The site on this antibiotic biosynthesis monooxygenase from an Actinomycetota bacterium posed a problem of mixed chemistry. Its helices set aromatic and aliphatic side chains among long, positively charged ones, while an adjoining loop offered both hydrophobic surface and polar groups. A nanobody had to cover the former without stranding the latter. All structures and binding outcomes described here were computed, and none was measured.

Target sequence: MIVSSVYRVNSDDVEEFYSLSKKWLSGLANLPGWISGNVARSVDEVDTWLINQNWVDAGSCRRGLSSSELRPTAFTLAKWMTSDVSTFETLITANTSGVVEFKSDRAFDADTFSLGNNNLDED

Starting nanobody: QVQLQESGGGLVQAGGSLRLSCVASGRISSDFLTVWFRQAPGKERKFVAAILDDMIDYAESVKGRFTISRDNAKNTVHLQMNSLKPEDTAVYYCHSLDLDEIKSYWGKGTQVTVSS

Computed backbone of the complex, before any changes:
């Protein structure tokens, strides 16, 4: 499970945003199912920041992000949020140790069920 | 499925008041973080006020003049805007984050115009 959110942070707010986002990720990193995360500044767009998160599954992600202990930090960060929160099912993970693939519970069935290809087994 | 609709914008003289509403339709959730933003012509979108449970925050430029509140029975967040100034002229947007489903929604905005 990957979670992504984009923020607009003017120069006057950068120190506060940096401190709070570090605190937030540090708190999340102690929760069950956390894998990794990043706070990153755009090299291409002025005042644009990314927070990404990697969780083992959707359940752990939900429980972690709804943690009452971290809600005040999440609340404060929301004032800079400019995108929808984007959530992604992780299908392939790779690092220096190797590649892991995950089976999707979703949608690849559309490619297998057509008339003459994968979409035709539906009423 | 969930839709946000802002209302209550309009034209008002400086020193006047408006009450904005952000209504969520489609389902009831008690765990929404709602943020009001505003965007003046040619300017970037800026934070105005936020509410989650009993946590409330305001931009410094509106403290003491604006009050955010939540009506859980109607799935509605209000922004009471008093002592309005010409610099408050903007399109006002609500943004709600459902913390249980990890989904967010934006309204389409409502125009507020404050004449001097």
């Amino acid at each position: 499970m990957i979670v992504s959110s984009v923020y607009r942070v003017n120069s006057d707010d950068v120190e506060e945003f940096y401190s709070l986002s570090k605190k937030w990720l540090s708190g999340l990193a102690n929760l069950p199912g956390w894998i990794s995360g990043n706070v990153a500044r755009s090299v291409d767009e002025v005042d644009t920041w990314l927070i990404n998160q990697n969780w083992v599954d959707a359940g752990s992600c939900r429980r972690g992000l709804s943690s009452s202990e971290l809600r005040p930090t999440a609340f404060t960060l929301a004032k800079w949020m400019t995108s929808d929160v984007s959530t992604f099912e992780t299908l392939i993970t790779a690092n220096t140790s190797g590649v892991v693939e995950f089976k999707s519970d979703r949608a690849f069935d559309a490619d297998t069920f057509s008339l003459g290809n994968n979409n035709l087994d539906e009423d | 499925q969930v839709q946000l609709q802002e209302s209550g914008g309009g034209l008002v003289q400086a020193g006047g008041s408006l009450r904005l509403s952000c209504v969520a339709s489609g389902r009831i959730s008690s765990d929404f973080l709602t943020v009001w933003f505003r965007q003046a012509p040619g300017k970037e979108r800026k934070f105005v006020a936020a509410i989650l449970d009993d946590m409330i925050d305001y931009a410094e430029s509106v403290k003491g003049r604006f009050t955010i509140s939540r009506d859980n029975a109607k799935n509605t967040v209000h922004l009471q805007m008093n002592s309005l100034k010409p610099e408050d002229t903007a399109v006002y947007y609500c943004h709600s984050l459902d913390l249980d489903e990890i989904k967010s929604y934006w309204g389409k905005g409502t125009q507020v115009t404050v004449s001097s």

Residues are numbered sequentially along each chain, without an antibody numbering scheme. Every mutation was made in the binder, on the running best design.

M55A shortened a CDR2 methionine that lay across target R71, P72 and F75. This mutation was predicted to weaken binding. Alanine reached only F75, and the backbone hydrogen bond between binder D100 and target R62 also disappeared. The methionine's reach over the helix probably mattered, and it was kept.

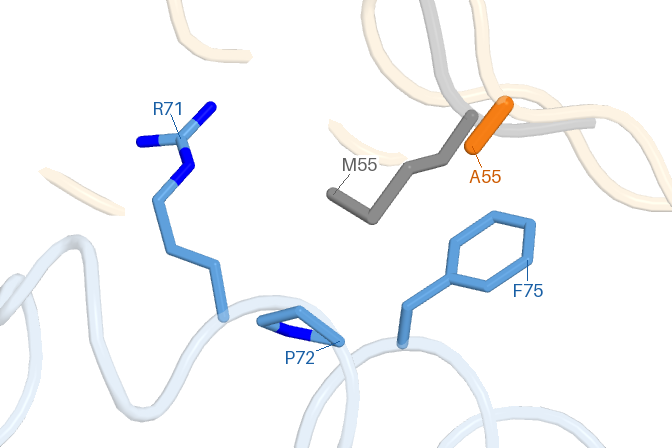
M55A beside target R71, P72 and F75, with the old side chain in gray, the new one in orange and target residues in blue. In every panel, a dashed line is a polar contact in that particular model; the description keeps to bonds found in a majority of the models.

D53E lengthened the CDR2 acid that formed a salt bridge with target R71. With the binder modified this way, predicted affinity held steady. Glutamate made the same bridge, suggesting that the flexible arginine could accommodate either length. D53 stayed.

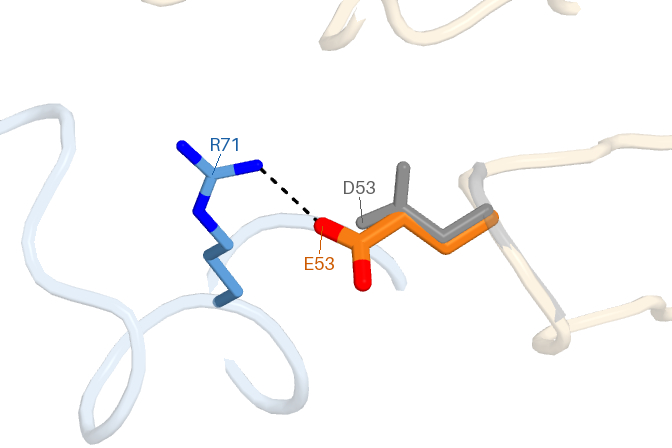
D53E shown with target R71.

I56R put a charge at a CDR2 position that only grazed target F75. Relative to the running best, it was predicted to bind about the same. Arginine was just as peripheral and was not adopted.

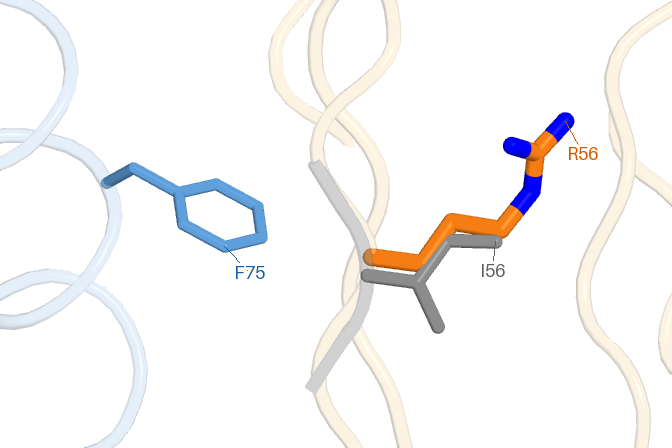
I56R shown with target F75.

I56M exchanged that same marginal isoleucine for a flexible hydrophobic side chain. Versus the running best, this variant was modelled as an equally good binder. Methionine also only brushed target F75, so the position seemed to contribute little, and I56 remained. Binder D100 lost its backbone bond to target R62 here without evident cost, making that loss an unlikely explanation for M55A.

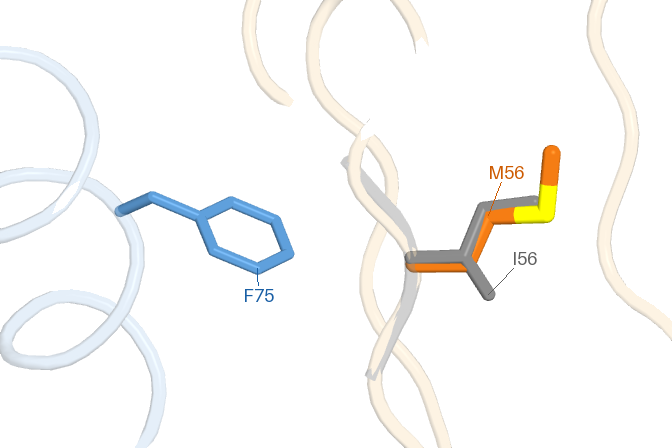
I56M shown with target F75.

I102M replaced a CDR3 isoleucine resting on target L65 and T87. Predicted binding was preserved. Methionine kept L65 but left T87, while binder D31 gained packing against target R71. The small changes may have offset each other, and I102 was retained.

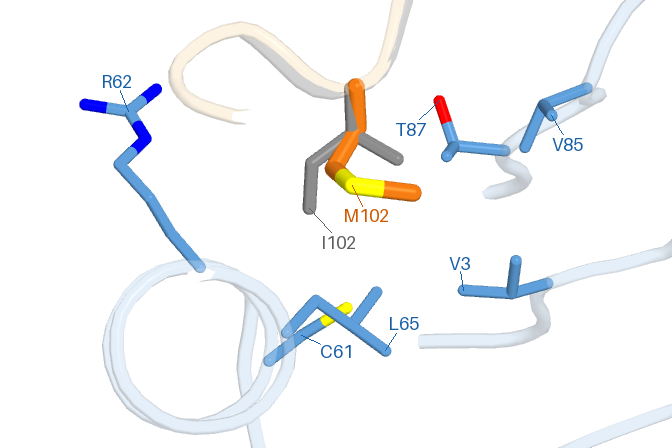
I102M among target V3, C61, R62, L65, V85 and T87.

L33I moved the branch point of a CDR1 side chain that sat against target F75 and A78. The mutation strengthened predicted binding and entered the running best. Isoleucine touched the same two residues, so the contacts did not explain the gain. Its β-branched shape may have fitted the helix more closely.

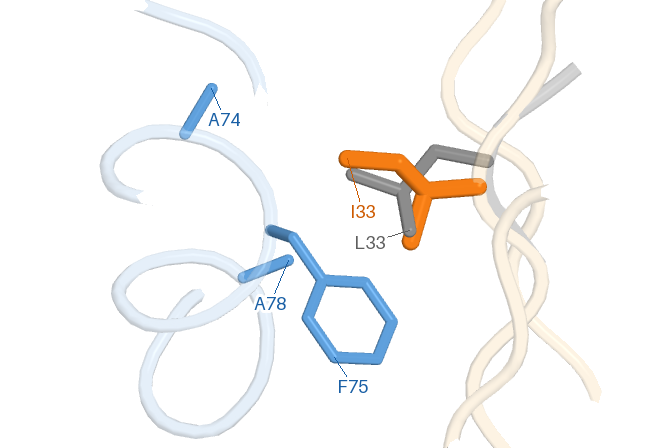
L33I beside target A74, F75 and A78.

S104R replaced a CDR3 serine that hydrogen-bonded to target D84 and the backbone of V85. Computed affinity fell, and the serine stayed. Arginine lay against target M81 and bonded to S83, but made neither original bond and no salt bridge with D84. Binder H95 and L97 also lost their packing. A short hydroxyl probably suited this closely approached loop better than a long cation.

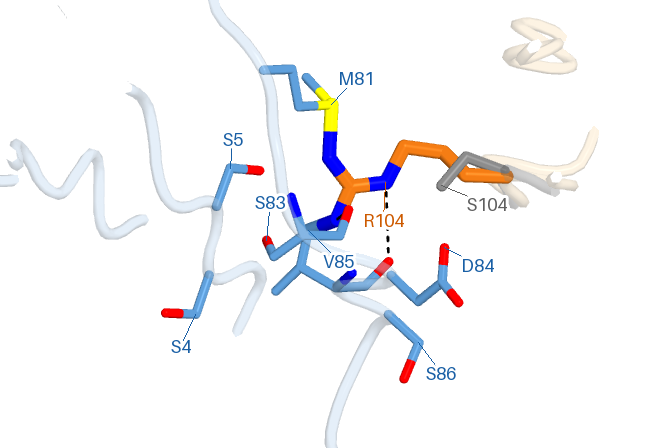
S104R with target S4, S5 and the loop around M81, D84 and V85.

E101M removed a CDR3 acid that had bridged to target R62 in the starting model but hardly reached it in the running best. The variant was expected to bind much as before. Methionine found no stable partner, suggesting that the bridge was intermittent and dispensable. E101 was left in place.

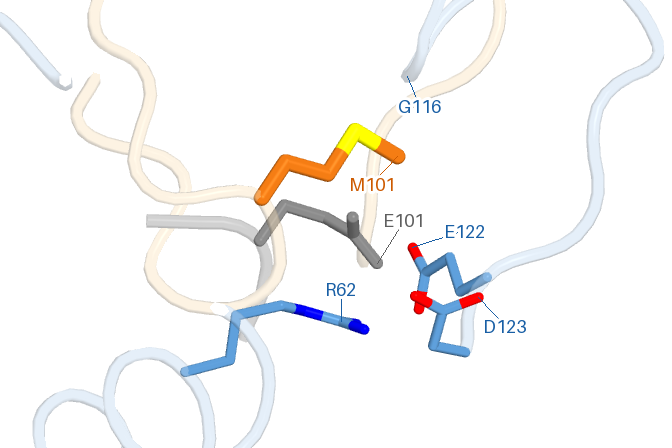
E101M with target R62, G116, E122 and D123.

L52F, L97F, L99W and I102L came together. Binder L52 had covered target R71 and F75, L97 had met V85, and I102 had met R62 and L65, while L99 only skirted S66 and R71. Versus the running best, this was the weaker binder in prediction and was dropped. Both phenylalanines kept the old partners, W99 reached target L65 and A74, and L102 added T87. However, binder S104 lost its bond to target D84. The added bulk may have displaced CDR3, though no single mutation could be blamed.

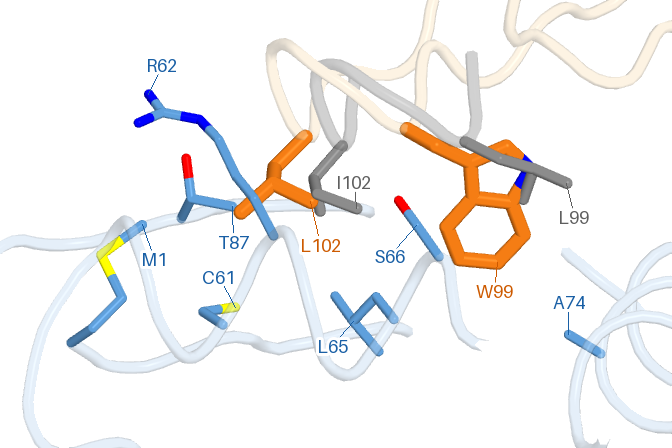
I102L and L99W near target C61, R62, L65, S66, A74 and T87.

L99W was next made alone, enlarging the leucine at the edge of target S66 and R71. Modelled binding was enhanced, and the mutation was carried forward. The indole now packed against target W24, L65 and V85, a different placement from that in the preceding combination. Binder L97 shifted from target V85 to M81, I102 gained V3, and F37 gained T82. Tryptophan apparently filled a hydrophobic space that leucine left open, provided its neighbours allowed it to settle there.

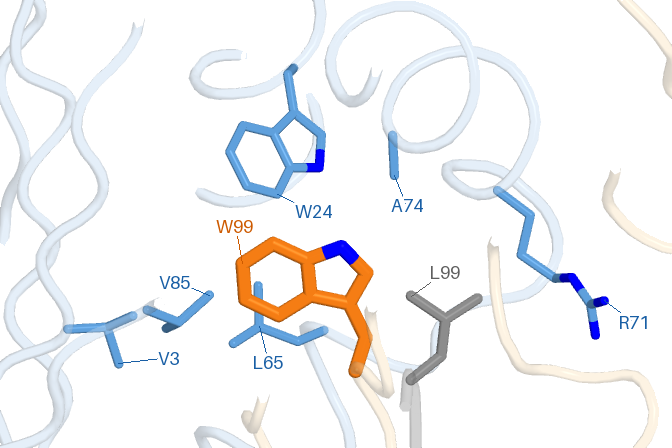
L99W among target V3, W24, L65, R71, A74 and V85.

I33L, A50V, I51V and H95I were combined. Binder I33 had touched target F75 and A78, and A50 had touched F75, whereas I51 only grazed F75 and H95 the M81 loop. Together they were predicted to weaken binding and were discarded. I95 gained packing on target M81, T82 and S83, but binder E44 and D57 lost their salt bridges to target R8 and K79, and E44 came near the like-charged target D47. Those changes, along with undoing the favourable isoleucine at 33, may have outweighed the new packing.

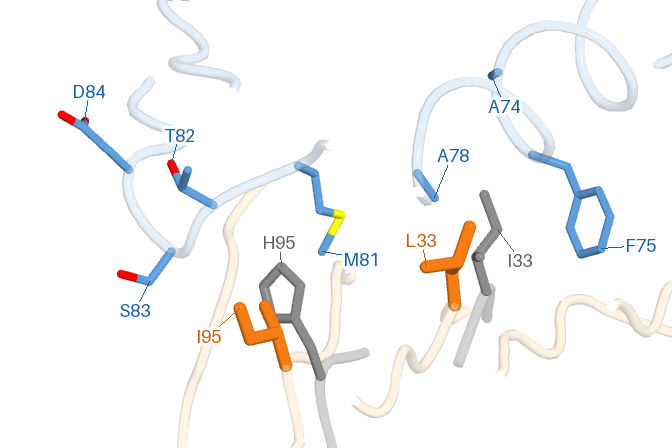
I33L and H95I with target F75, A78 and the M81 to D84 loop.

L52A, L97F, D100N and S104A altered side chains that had respectively covered target R71 and F75, packed against M81, brushed R62 and S66, and bonded to D84 and V85. Predicted affinity fell sharply, and none was kept. A52 no longer reached R71, A104 made neither hydrogen bond, and binder W99 slid from target W24 and V85 toward S66 and R71. F97 moved onto V85 and N100 made a backbone bond to R62, but these apparently could not compensate for several losses at once.

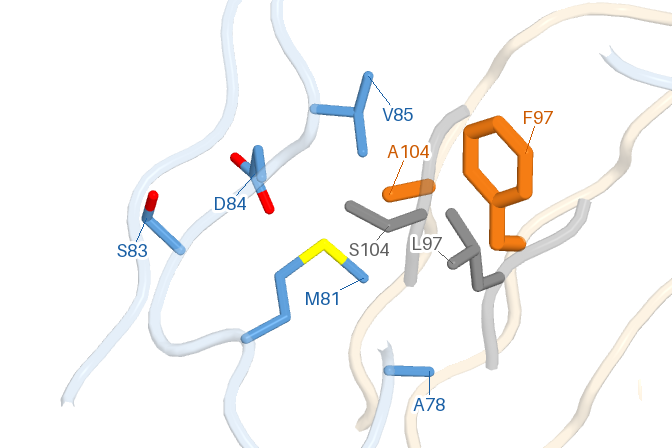
S104A and L97F with target A78, M81, S83, D84 and V85.

D31N, W99L, D100E and K103E followed. Binder D31 had paired with the charge of target R71, and W99 had packed against W24, L65 and V85. D100 was marginal, and K103 had no lasting contact. Relative to the running best, the set was predicted to bind worse and was set aside. N31 made only a hydrogen bond to R71, L99 left the hydrophobic patch, and neither glutamate engaged the target firmly. Losing the tryptophan was a likely contributor, given its earlier effect alone.

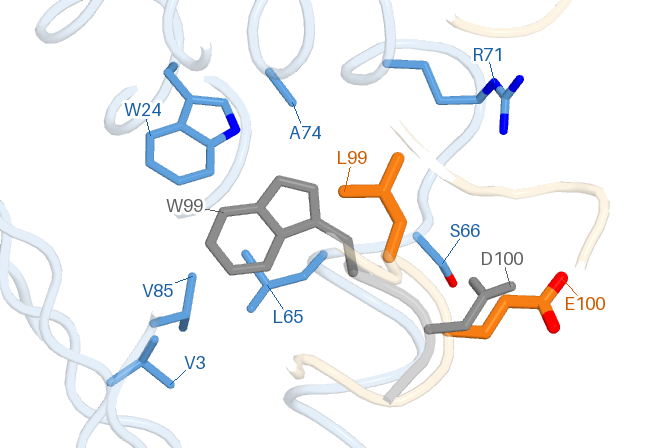
W99L and D100E near target W24, L65, S66, R71 and V85.

D100E by itself extended the acid lying at the fringe of target R62 and S66. This variant was computed to be about as good a binder as the running best, which stood. Glutamate remained peripheral, and new contacts between binder H95 and target M81 brought no clear benefit.

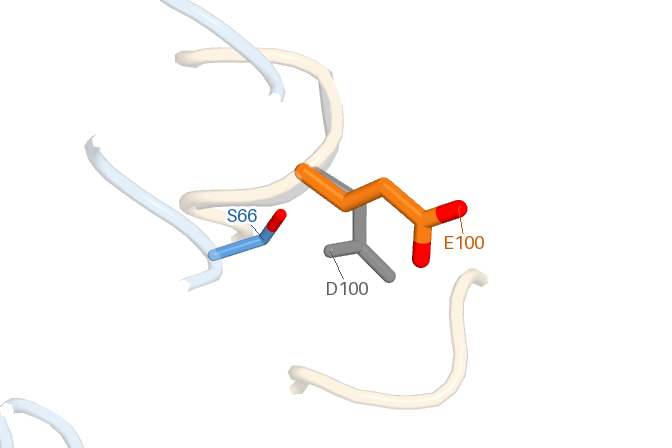
D100E shown with target S66.

V35G, A50L, D57R and S104P changed four contacting residues. V35 had met target A78, A50 and D57 had met F75, D57 had also bridged to K79, and S104 had bonded to D84 and V85. Predicted binding was greatly diminished, so the set was rejected. L50 spread onto A78 and K79, but G35 lost contact, R57 gave up the salt bridge, and P104 could donate no hydrogen bond. Binder W99 also left target L65 and V85. Any of these losses could have contributed.

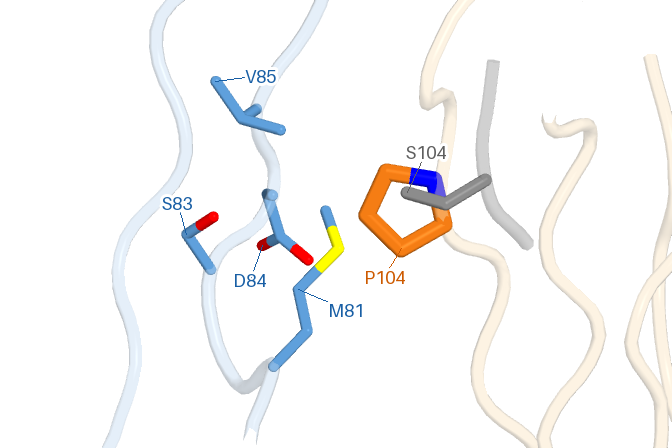
S104P beside target M81, S83, D84 and V85.

I51M, D53N, L97T and S104L replaced, in order, a glancing contact with target F75, a salt bridge to R71, packing on M81 and the two loop hydrogen bonds. The combination weakened predicted binding severely and was not retained. M51 stayed marginal, N53 scarcely reached R71, and T97 lost contact. L104 packed along the loop without bonding to it, while binder W99 left target W24 and V85. As in the other variants lacking S104, the lost hydrogen bonds were a plausible cause, though not isolated here.

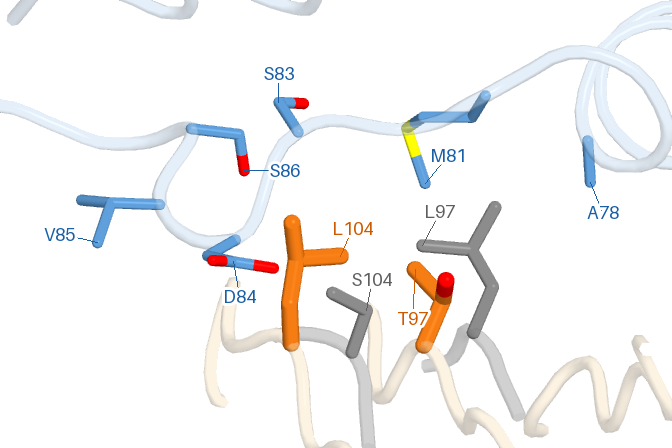
S104L and L97T with target A78, M81 and S83 through S86.

S30D, L97V, D100E and I102V were made together. Binder S30 had no steady partner, L97 lay against target M81, D100 skirted R62 and S66, and I102 met V3, C61, R62, L65 and T87. Predicted affinity rose, and all four were adopted. Both valines kept their predecessors' partners, D30 just reached target R71, and E100 packed against S66. Binder H95 and W99 gained target M81, and S104 added packing on V85. Smaller branched neighbours may have let CDR3 seat more closely, but credit could not be divided, and D100E alone had been neutral.

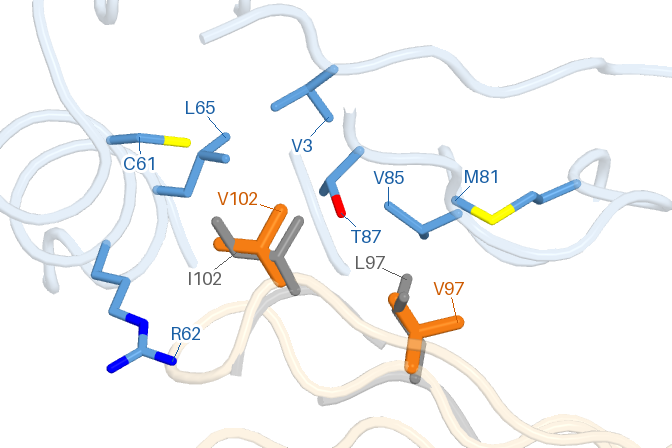
I102V and L97V among target V3, C61, R62, L65, M81, V85 and T87.

This was the best design overall, carrying S30D, L33I, L97V, L99W, D100E and I102V. It was predicted to bind far better than the start, with a confidently modelled interface.

Final nanobody: QVQLQESGGGLVQAGGSLRLSCVASGRISDDFITVWFRQAPGKERKFVAAILDDMIDYAESVKGRFTISRDNAKNTVHLQMNSLKPEDTAVYYCHSVDWEEVKSYWGKGTQVTVSS

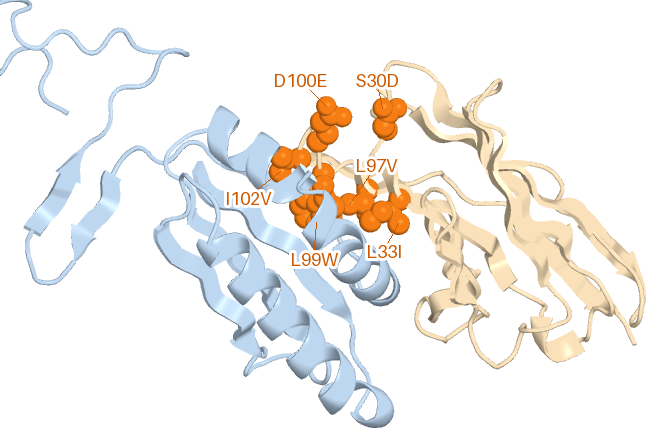
The whole final complex, with the target pale blue, the binder pale orange and the side chains that differ from the start as orange spheres.

The predictions favoured hydrophobic cover for the target helix around F75 and A78, supplied by binder I33, V35, A50, L52 and a long side chain such as methionine at 55. In CDR3 they favoured tryptophan at 99 against target W24, L65, M81 and V85, flanked by compact aliphatic residues at 97 and 102. They also favoured serine at 104, bonding to target D84 and the V85 backbone, with framework W106 giving D84 a second hydrogen bond. The best design kept acids at 31 and 53 for target R71, at 57 for K79 and at 44 for R8, although their charges were never removed singly. Binder positions 56, 100 and 101 tolerated the single mutations tried. The changes to avoid were trimming M55 and replacing S104 and, on evidence from combinations only, crowding W99 with bulkier neighbours or giving up those salt bridges for extra packing.